Side-chain changes in a nanobody against a LysR-type helix-turn-helix protein

The starting design is a 125-residue nanobody that sits against helices and a loop of an HTH LysR-type domain-containing protein from Gammaproteobacteria. All structures and binding effects here are computed, not measured.

Target: MFLHGIEIKILTTKKQLEFLKLIVRDLETIDFRTLSIFVTTCRLMSLTRCADEMSLPKSTVSKAISKLEEHLQTRLLERSTRSIQMTEAGQVILGRAHKS

Starting design: QVQLVESGGGSVQAGGSLRLSCAASGSISRLRVLGWFRQAPGKEREGVAALFKRGDITYYADSVKGRFTVSLDNAKNTVYLQMNSLKPEDTALYYCAAARFWHLNLLAEKYYDYWGQGTQVTVSA

Modelled complex:
Amino acid sequence: MFLHGIEIKILTTKKQLEFLKLIVRDLETIDFRTLSIFVTTCRLMSLTRCADEMSLPKSTVSKAISKLEEHLQTRLLERSTRSIQMTEAGQVILGRAHKS
Amino acid sequence: QVQLVESGGGSVQAGGSLRLSCAASGSISRLRVLGWFRQAPGKEREGVAALFKRGDITYYADSVKGRFTVSLDNAKNTVYLQMNSLKPEDTALYYCAAARFWHLNLLAEKYYDYWGQGTQVTVSA
């Protein structure tokens, strides 16, 4: 849970910890709107329900998540035809965003 | 949109060295991970080495650690695999691969978006 403590359930190599430090720093430069869309999508586990709740087009929700992923240079969500799941990086970012 | 072209393969005796090159061209501005894979006859393709451009983070299969070095020349958009102390077991078709995103395991081929055609490396006893 603790992003700054790098206390992830999976044993993390030194190289993975270096990357996680970089994505935390990059998170400080992303706009709040983009981050809010990500957090809401994760809470609802649905881009469509996020779009409905925030009164946005689904394409805007999708683009915001893609913008965040490009900014952080990693995938935060895995999308299948039936569902979405958070990646390990997605879980780290979600934990950090809740504390902000 | 992205083309990867490997070169530098060939035949060498055990204990020798080779340097593979992979030139990237096309829409390459968002390629952030570069990797080398290999496939020996009758075996599944396996990850050998990878480089995440940000922070110069490198990954190596245990079988090649200390012998192989992955590096990047940003000016030429070319990734290299320096292979030292080569063994007959290193004989394989070597592939360059590239990805837009970092992932926890950069030696897993499923995370790579683009692939080259491969270059043969043959190490004789």

Numbering is sequential along each chain. The binder's CDR1 loop pairs R30 and R32 with target E70, while CDR2 lies along the target's K15 to D26 stretch. CDR3 follows target E69 to R75 and also reaches Q16, F19 and E88. All changes are in the binder, each variant being built from and compared with the best design so far.

1. Q: What verdict would you give F to P at position 101?

A: Very unfavourable; predicted binding falls sharply. In CDR3, F101 rests against target E69, E70 and Q73 through R75, but the variant has no reliable pose. Proline probably distorts the loop beside its backbone hydrogen bonds.

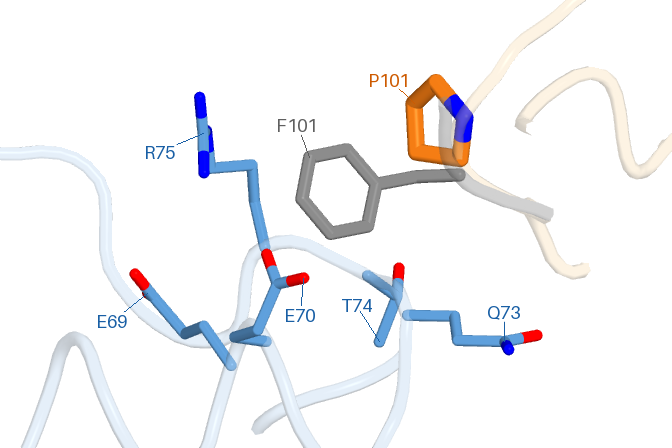
F to P at position 101, with the old side chain gray, the new one orange and target E69, E70 and Q73 through R75 blue. In every panel, a dashed line is a polar contact in that particular model; some don't hold up in repeat predictions, and the text doesn't count them.

2. Q: Do I to T at position 57 and F to I at position 101 make the binder stick better?

A: No, predicted binding is far worse. I57 in CDR2 covers target K15 and F19, and the variant cannot be placed confidently. Threonine offers less nonpolar surface, and isoleucine branches close to the CDR3 backbone; either could be responsible.

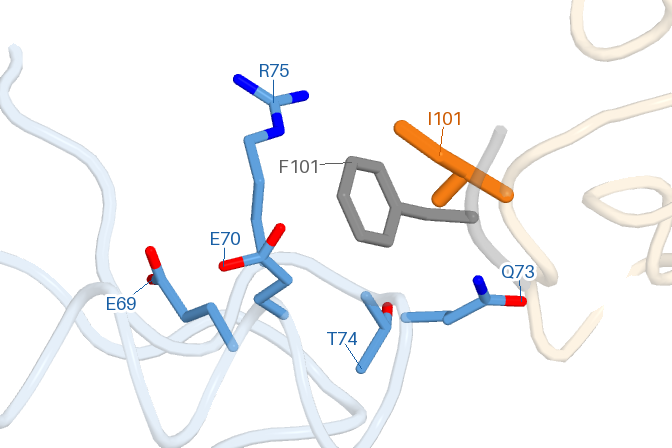
F to I at position 101, beside target E69, E70 and Q73 through R75.

3. Q: Is W to V at position 102 favourable or unfavourable?

A: Neither; the prediction is neutral. Valine trades packing on target Q16 for T74, keeping the F19 contact and backbone hydrogen bonds to Q73 and T74. The large ring seems dispensable, though the change is not kept.

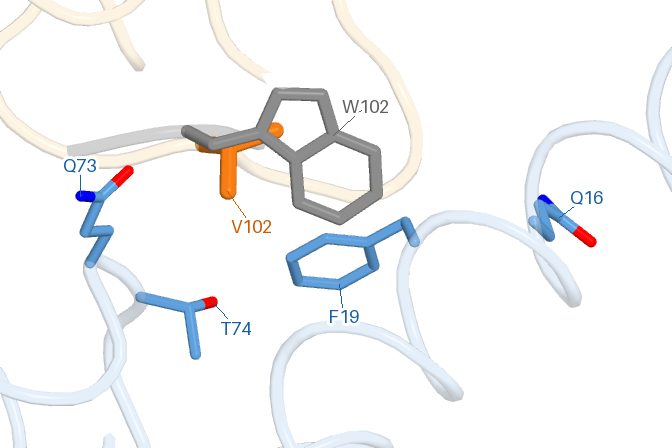
W to V at position 102, near target Q16, F19, Q73 and T74.

4. Q: How would you judge F to V at position 52 with I to T at position 57?

A: Very unfavourable; computed binding drops steeply. Both original CDR2 residues touch target F19, and F52 also meets Q73. No dependable pose emerges, perhaps because the smaller pair leaves that hydrophobic ring uncovered.

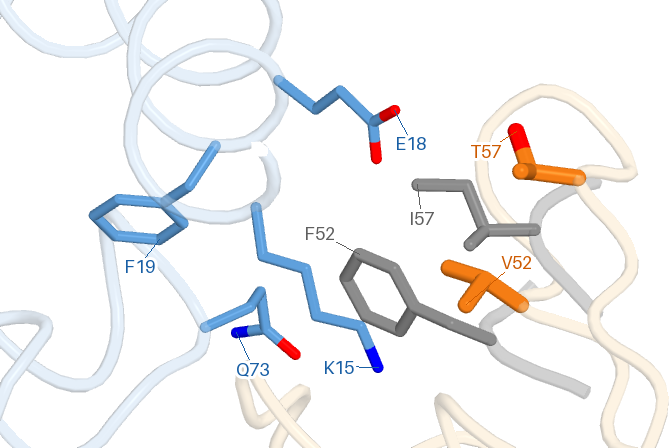
F to V at position 52 and I to T at position 57, near target K15, E18, F19 and Q73.

5. Q: Do R to V at position 54 and H to W at position 103 improve binding?

A: No, it is predicted to be much weaker, with no convincing pose. Binder R54 forms a salt bridge with target D26, and H103 leans on target R75. Valine cannot make that bridge and tryptophan may crowd CDR3, but their effects are not separated.

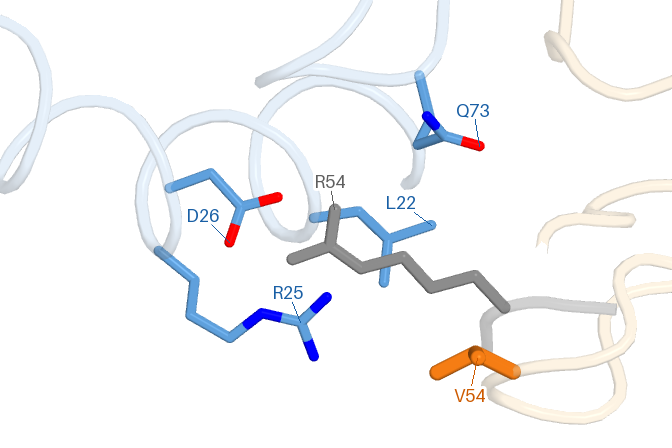
R to V at position 54, near target L22, R25 and D26.

6. Q: Is I to H at position 57 with L to D at position 104 favourable or unfavourable?

A: Strongly unfavourable in the prediction, and the pose becomes uncertain. Two hydrophobic contact residues turn polar. Binder L104 lies against target Q16 and E88, so aspartate might be repelled by E88, while histidine may suit target F19 poorly.

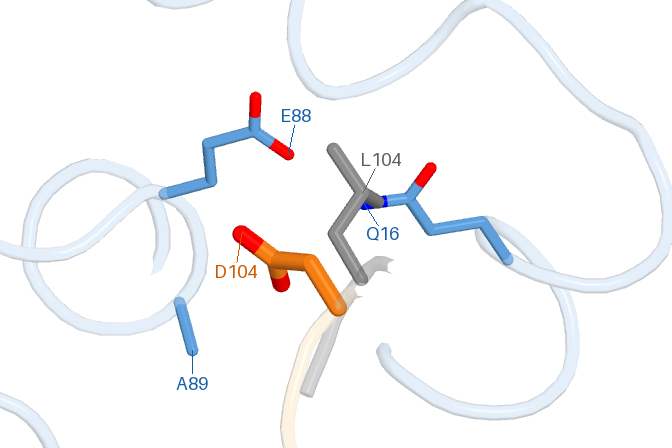
L to D at position 104, near target Q16, E88 and A89.

7. Q: What is your verdict on W to G at position 102?

A: Favourable; predicted binding goes up, and the change is kept. Side-chain packing on target Q16 and F19 disappears, but backbone now pairs with backbone at R75 as well as Q73. Binder L104 also reaches target L20. Removing the ring plausibly lets CDR3 settle closer.

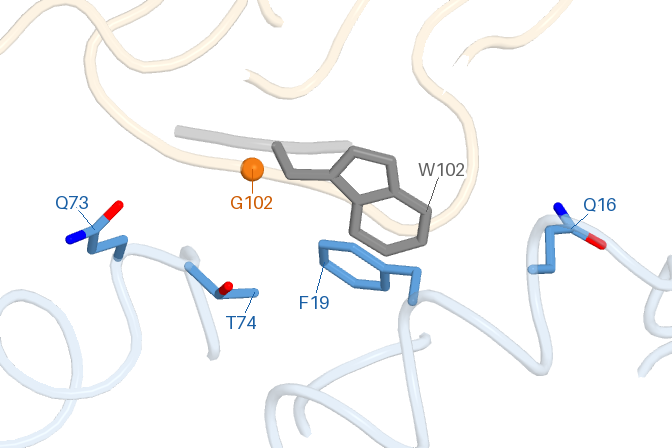
W to G at position 102, near target Q16, F19, Q73 and T74.

8. Q: Does I to G at position 57 tighten binding?

A: No, modelled binding is far worse. I57 now lies on target E18 and F19, and without its side chain no reliable pose is found. This patch appears to need nonpolar cover.

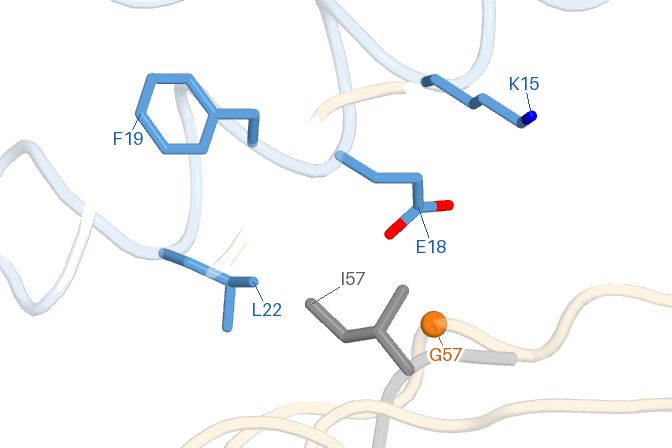
I to G at position 57, near target K15, E18, F19 and L22.

9. Q: Is I to N at position 57 favourable or unfavourable?

A: Unfavourable, as computed. Asparagine leaves target E18 and F19 and only grazes L22, although binder R54 gains a hydrogen bond to the L22 backbone. Similar size apparently cannot replace isoleucine's hydrophobic surface.

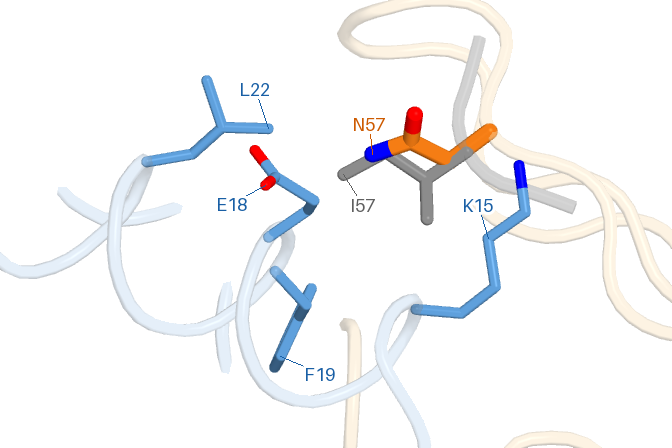
I to N at position 57, near target K15, E18, F19 and L22.

10. Q: How would you rate F to Y at position 101 with L to F at position 104?

A: Unfavourable; predicted binding goes down. Tyrosine adds a hydrogen bond to target E70 but loses Q73, while phenylalanine gains target A89 and V92 but loses L20. The lost packing may matter more, though the contacts do not settle which change costs.

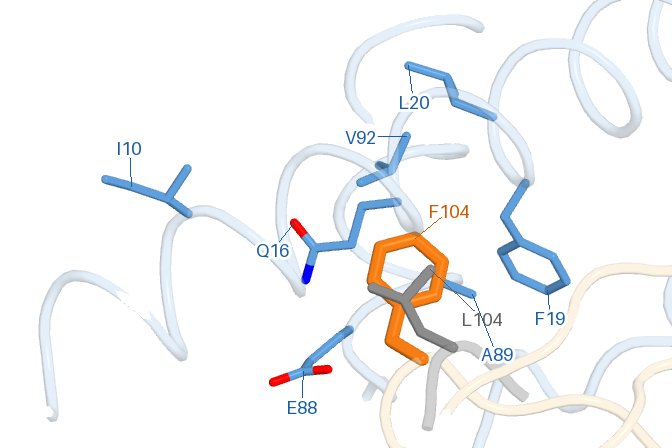
L to F at position 104, near target Q16, F19, L20, E88, A89 and V92.

11. Q: Does G to L at position 102 help the binder stick?

A: No, expected binding is much poorer. G102 makes backbone hydrogen bonds with target Q73 and R75, whereas the variant has no trustworthy placement. Leucine may fit awkwardly where the chains run close.

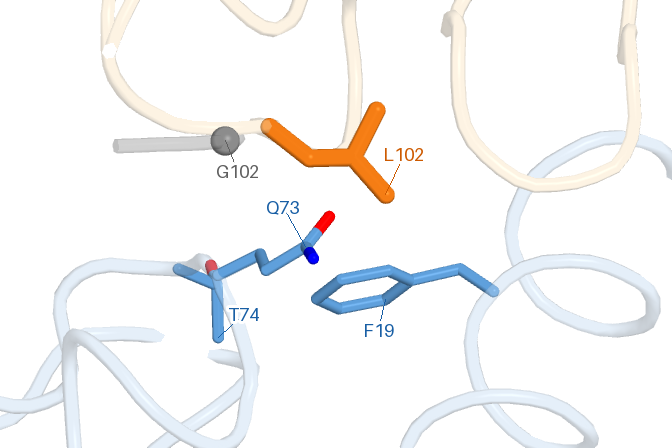
G to L at position 102, near target F19, Q73 and T74.

12. Q: Is F to L at position 101 with G to A at position 102 favourable or unfavourable?

A: Favourable in the prediction, and both are carried forward. Leucine touches the same target residues as phenylalanine. Alanine preserves the backbone pairing and adds a methyl group against target F19. That may fill a small gap, but neither change is tested alone.

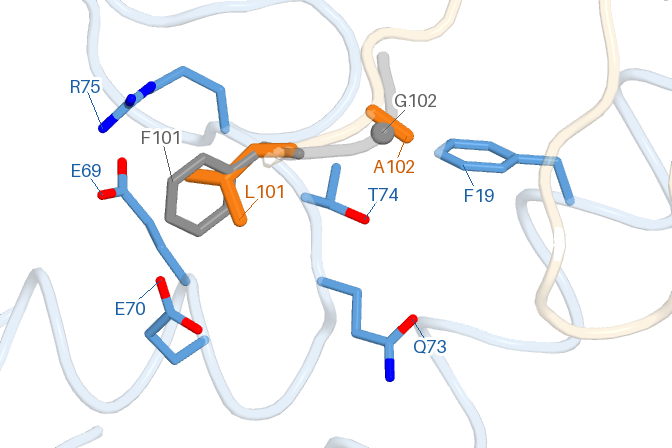
F to L at position 101 and G to A at position 102, near target F19, E69, E70 and Q73 through R75.

13. Q: What verdict would you give Y to F at position 59?

A: Favourable; computed binding rises, and F59 stays. This CDR2 ring keeps target K15 and adds Q16, to which binder L104 gains a backbone hydrogen bond. Dropping the hydroxyl may let the ring sit more snugly, although binder I57 loses target K15 and R54 loses a hydrogen bond to target L72.

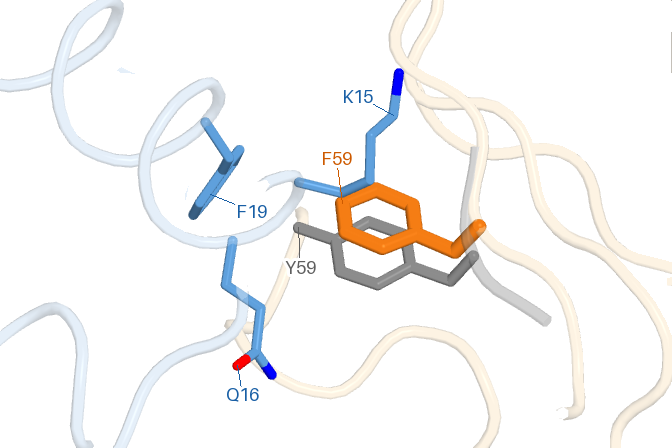
Y to F at position 59, near target K15, Q16 and F19.

14. Q: Does T to Q at position 58 strengthen binding?

A: No, predicted binding stays roughly where it was, and T58 remains. Either residue only brushes target K15, so this CDR2 side chain probably contributes little.

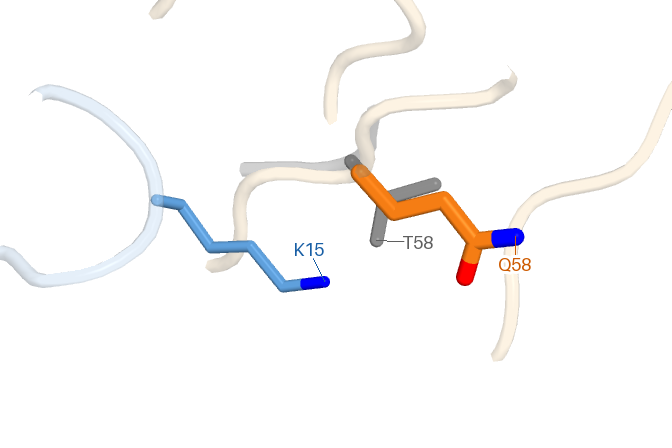
T to Q at position 58, near target K15.

15. Q: Is R to W at position 54 with H to L at position 103 favourable or unfavourable?

A: Very unfavourable by prediction, with no secure pose. The new side chains can supply neither R54's salt bridge to target D26 nor H103's current hydrogen bond to target E78. Either polar loss could matter.

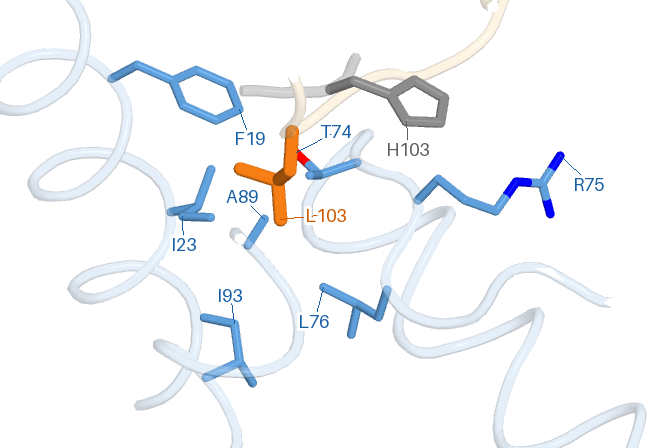
H to L at position 103, laid onto the earlier design's pose, near target F19, T74, R75 and L76.

16. Q: How would you judge A to L at position 102?

A: Very unfavourable; predicted binding falls a long way. Yet leucine keeps the target F19 contact and backbone pairing with Q73 and R75, and adds T74. The contacts do not explain the drop; strain from crowding is one possibility.

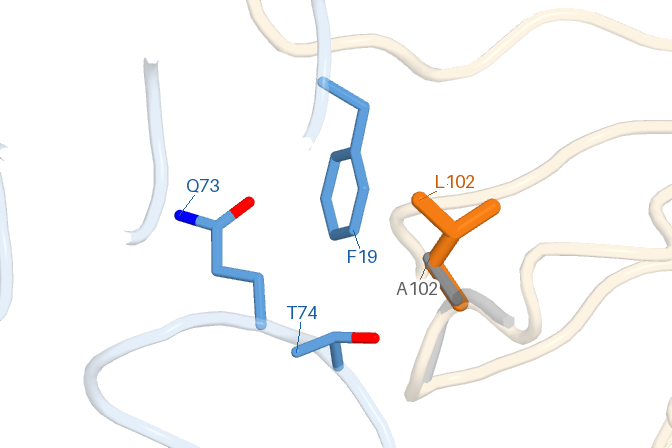
A to L at position 102, near target F19, Q73 and T74.

17. Q: Does R to H at position 30 make the binder stick better?

A: No, modelled binding is about level, and R30 stays. Histidine gives up the salt bridge to target E70 and makes no lasting contact. Binder R32 and R100 also pair with E70, which may make this bridge redundant.

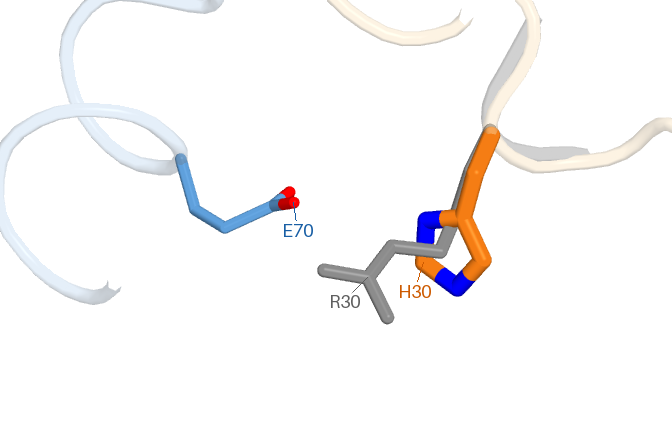
R to H at position 30, near target E70.

The best design overall is variant 13, carrying Y to F at position 59, F to L at position 101 and W to A at position 102. It is predicted to bind far better than the start, with a confidently modelled interface.

Final design: QVQLVESGGGSVQAGGSLRLSCAASGSISRLRVLGWFRQAPGKEREGVAALFKRGDITFYADSVKGRFTVSLDNAKNTVYLQMNSLKPEDTALYYCAAARLAHLNLLAEKYYDYWGQGTQVTVSA

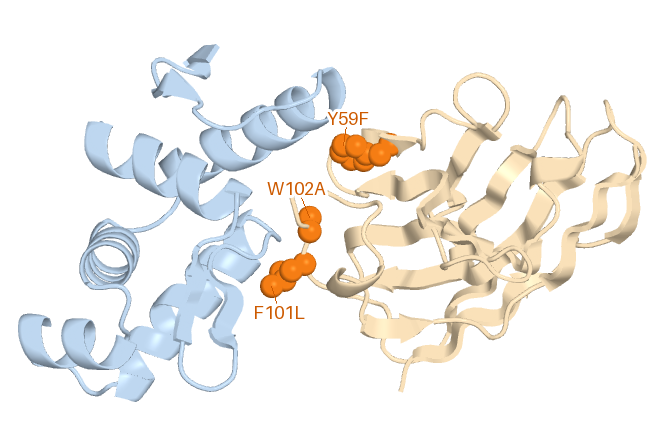
The final complex, with the target pale blue, the binder pale orange and side chains that differ from the start as orange spheres.

The predictions favour hydrophobic cover around target F19, supplied by binder F52, I57, A102 and L104, with F59 beside target K15 and Q16. In CDR3 they favour glycine or alanine at 102, whose backbone pairs with target Q73 and R75, and leucine or phenylalanine at 101. The best design also keeps polar partners for the target's acids: R32 for E70, R54 for D26 and H103 for E78, although none is tested alone. Binder positions 30 and 58 tolerate the changes tried.

The predictions argue against proline at 101, leucine at 102, and glycine or asparagine at 57. Less certainly, because the changes come in pairs, they also disfavour shrinking F52, placing aspartate or phenylalanine at 104, and making 54 and 103 hydrophobic.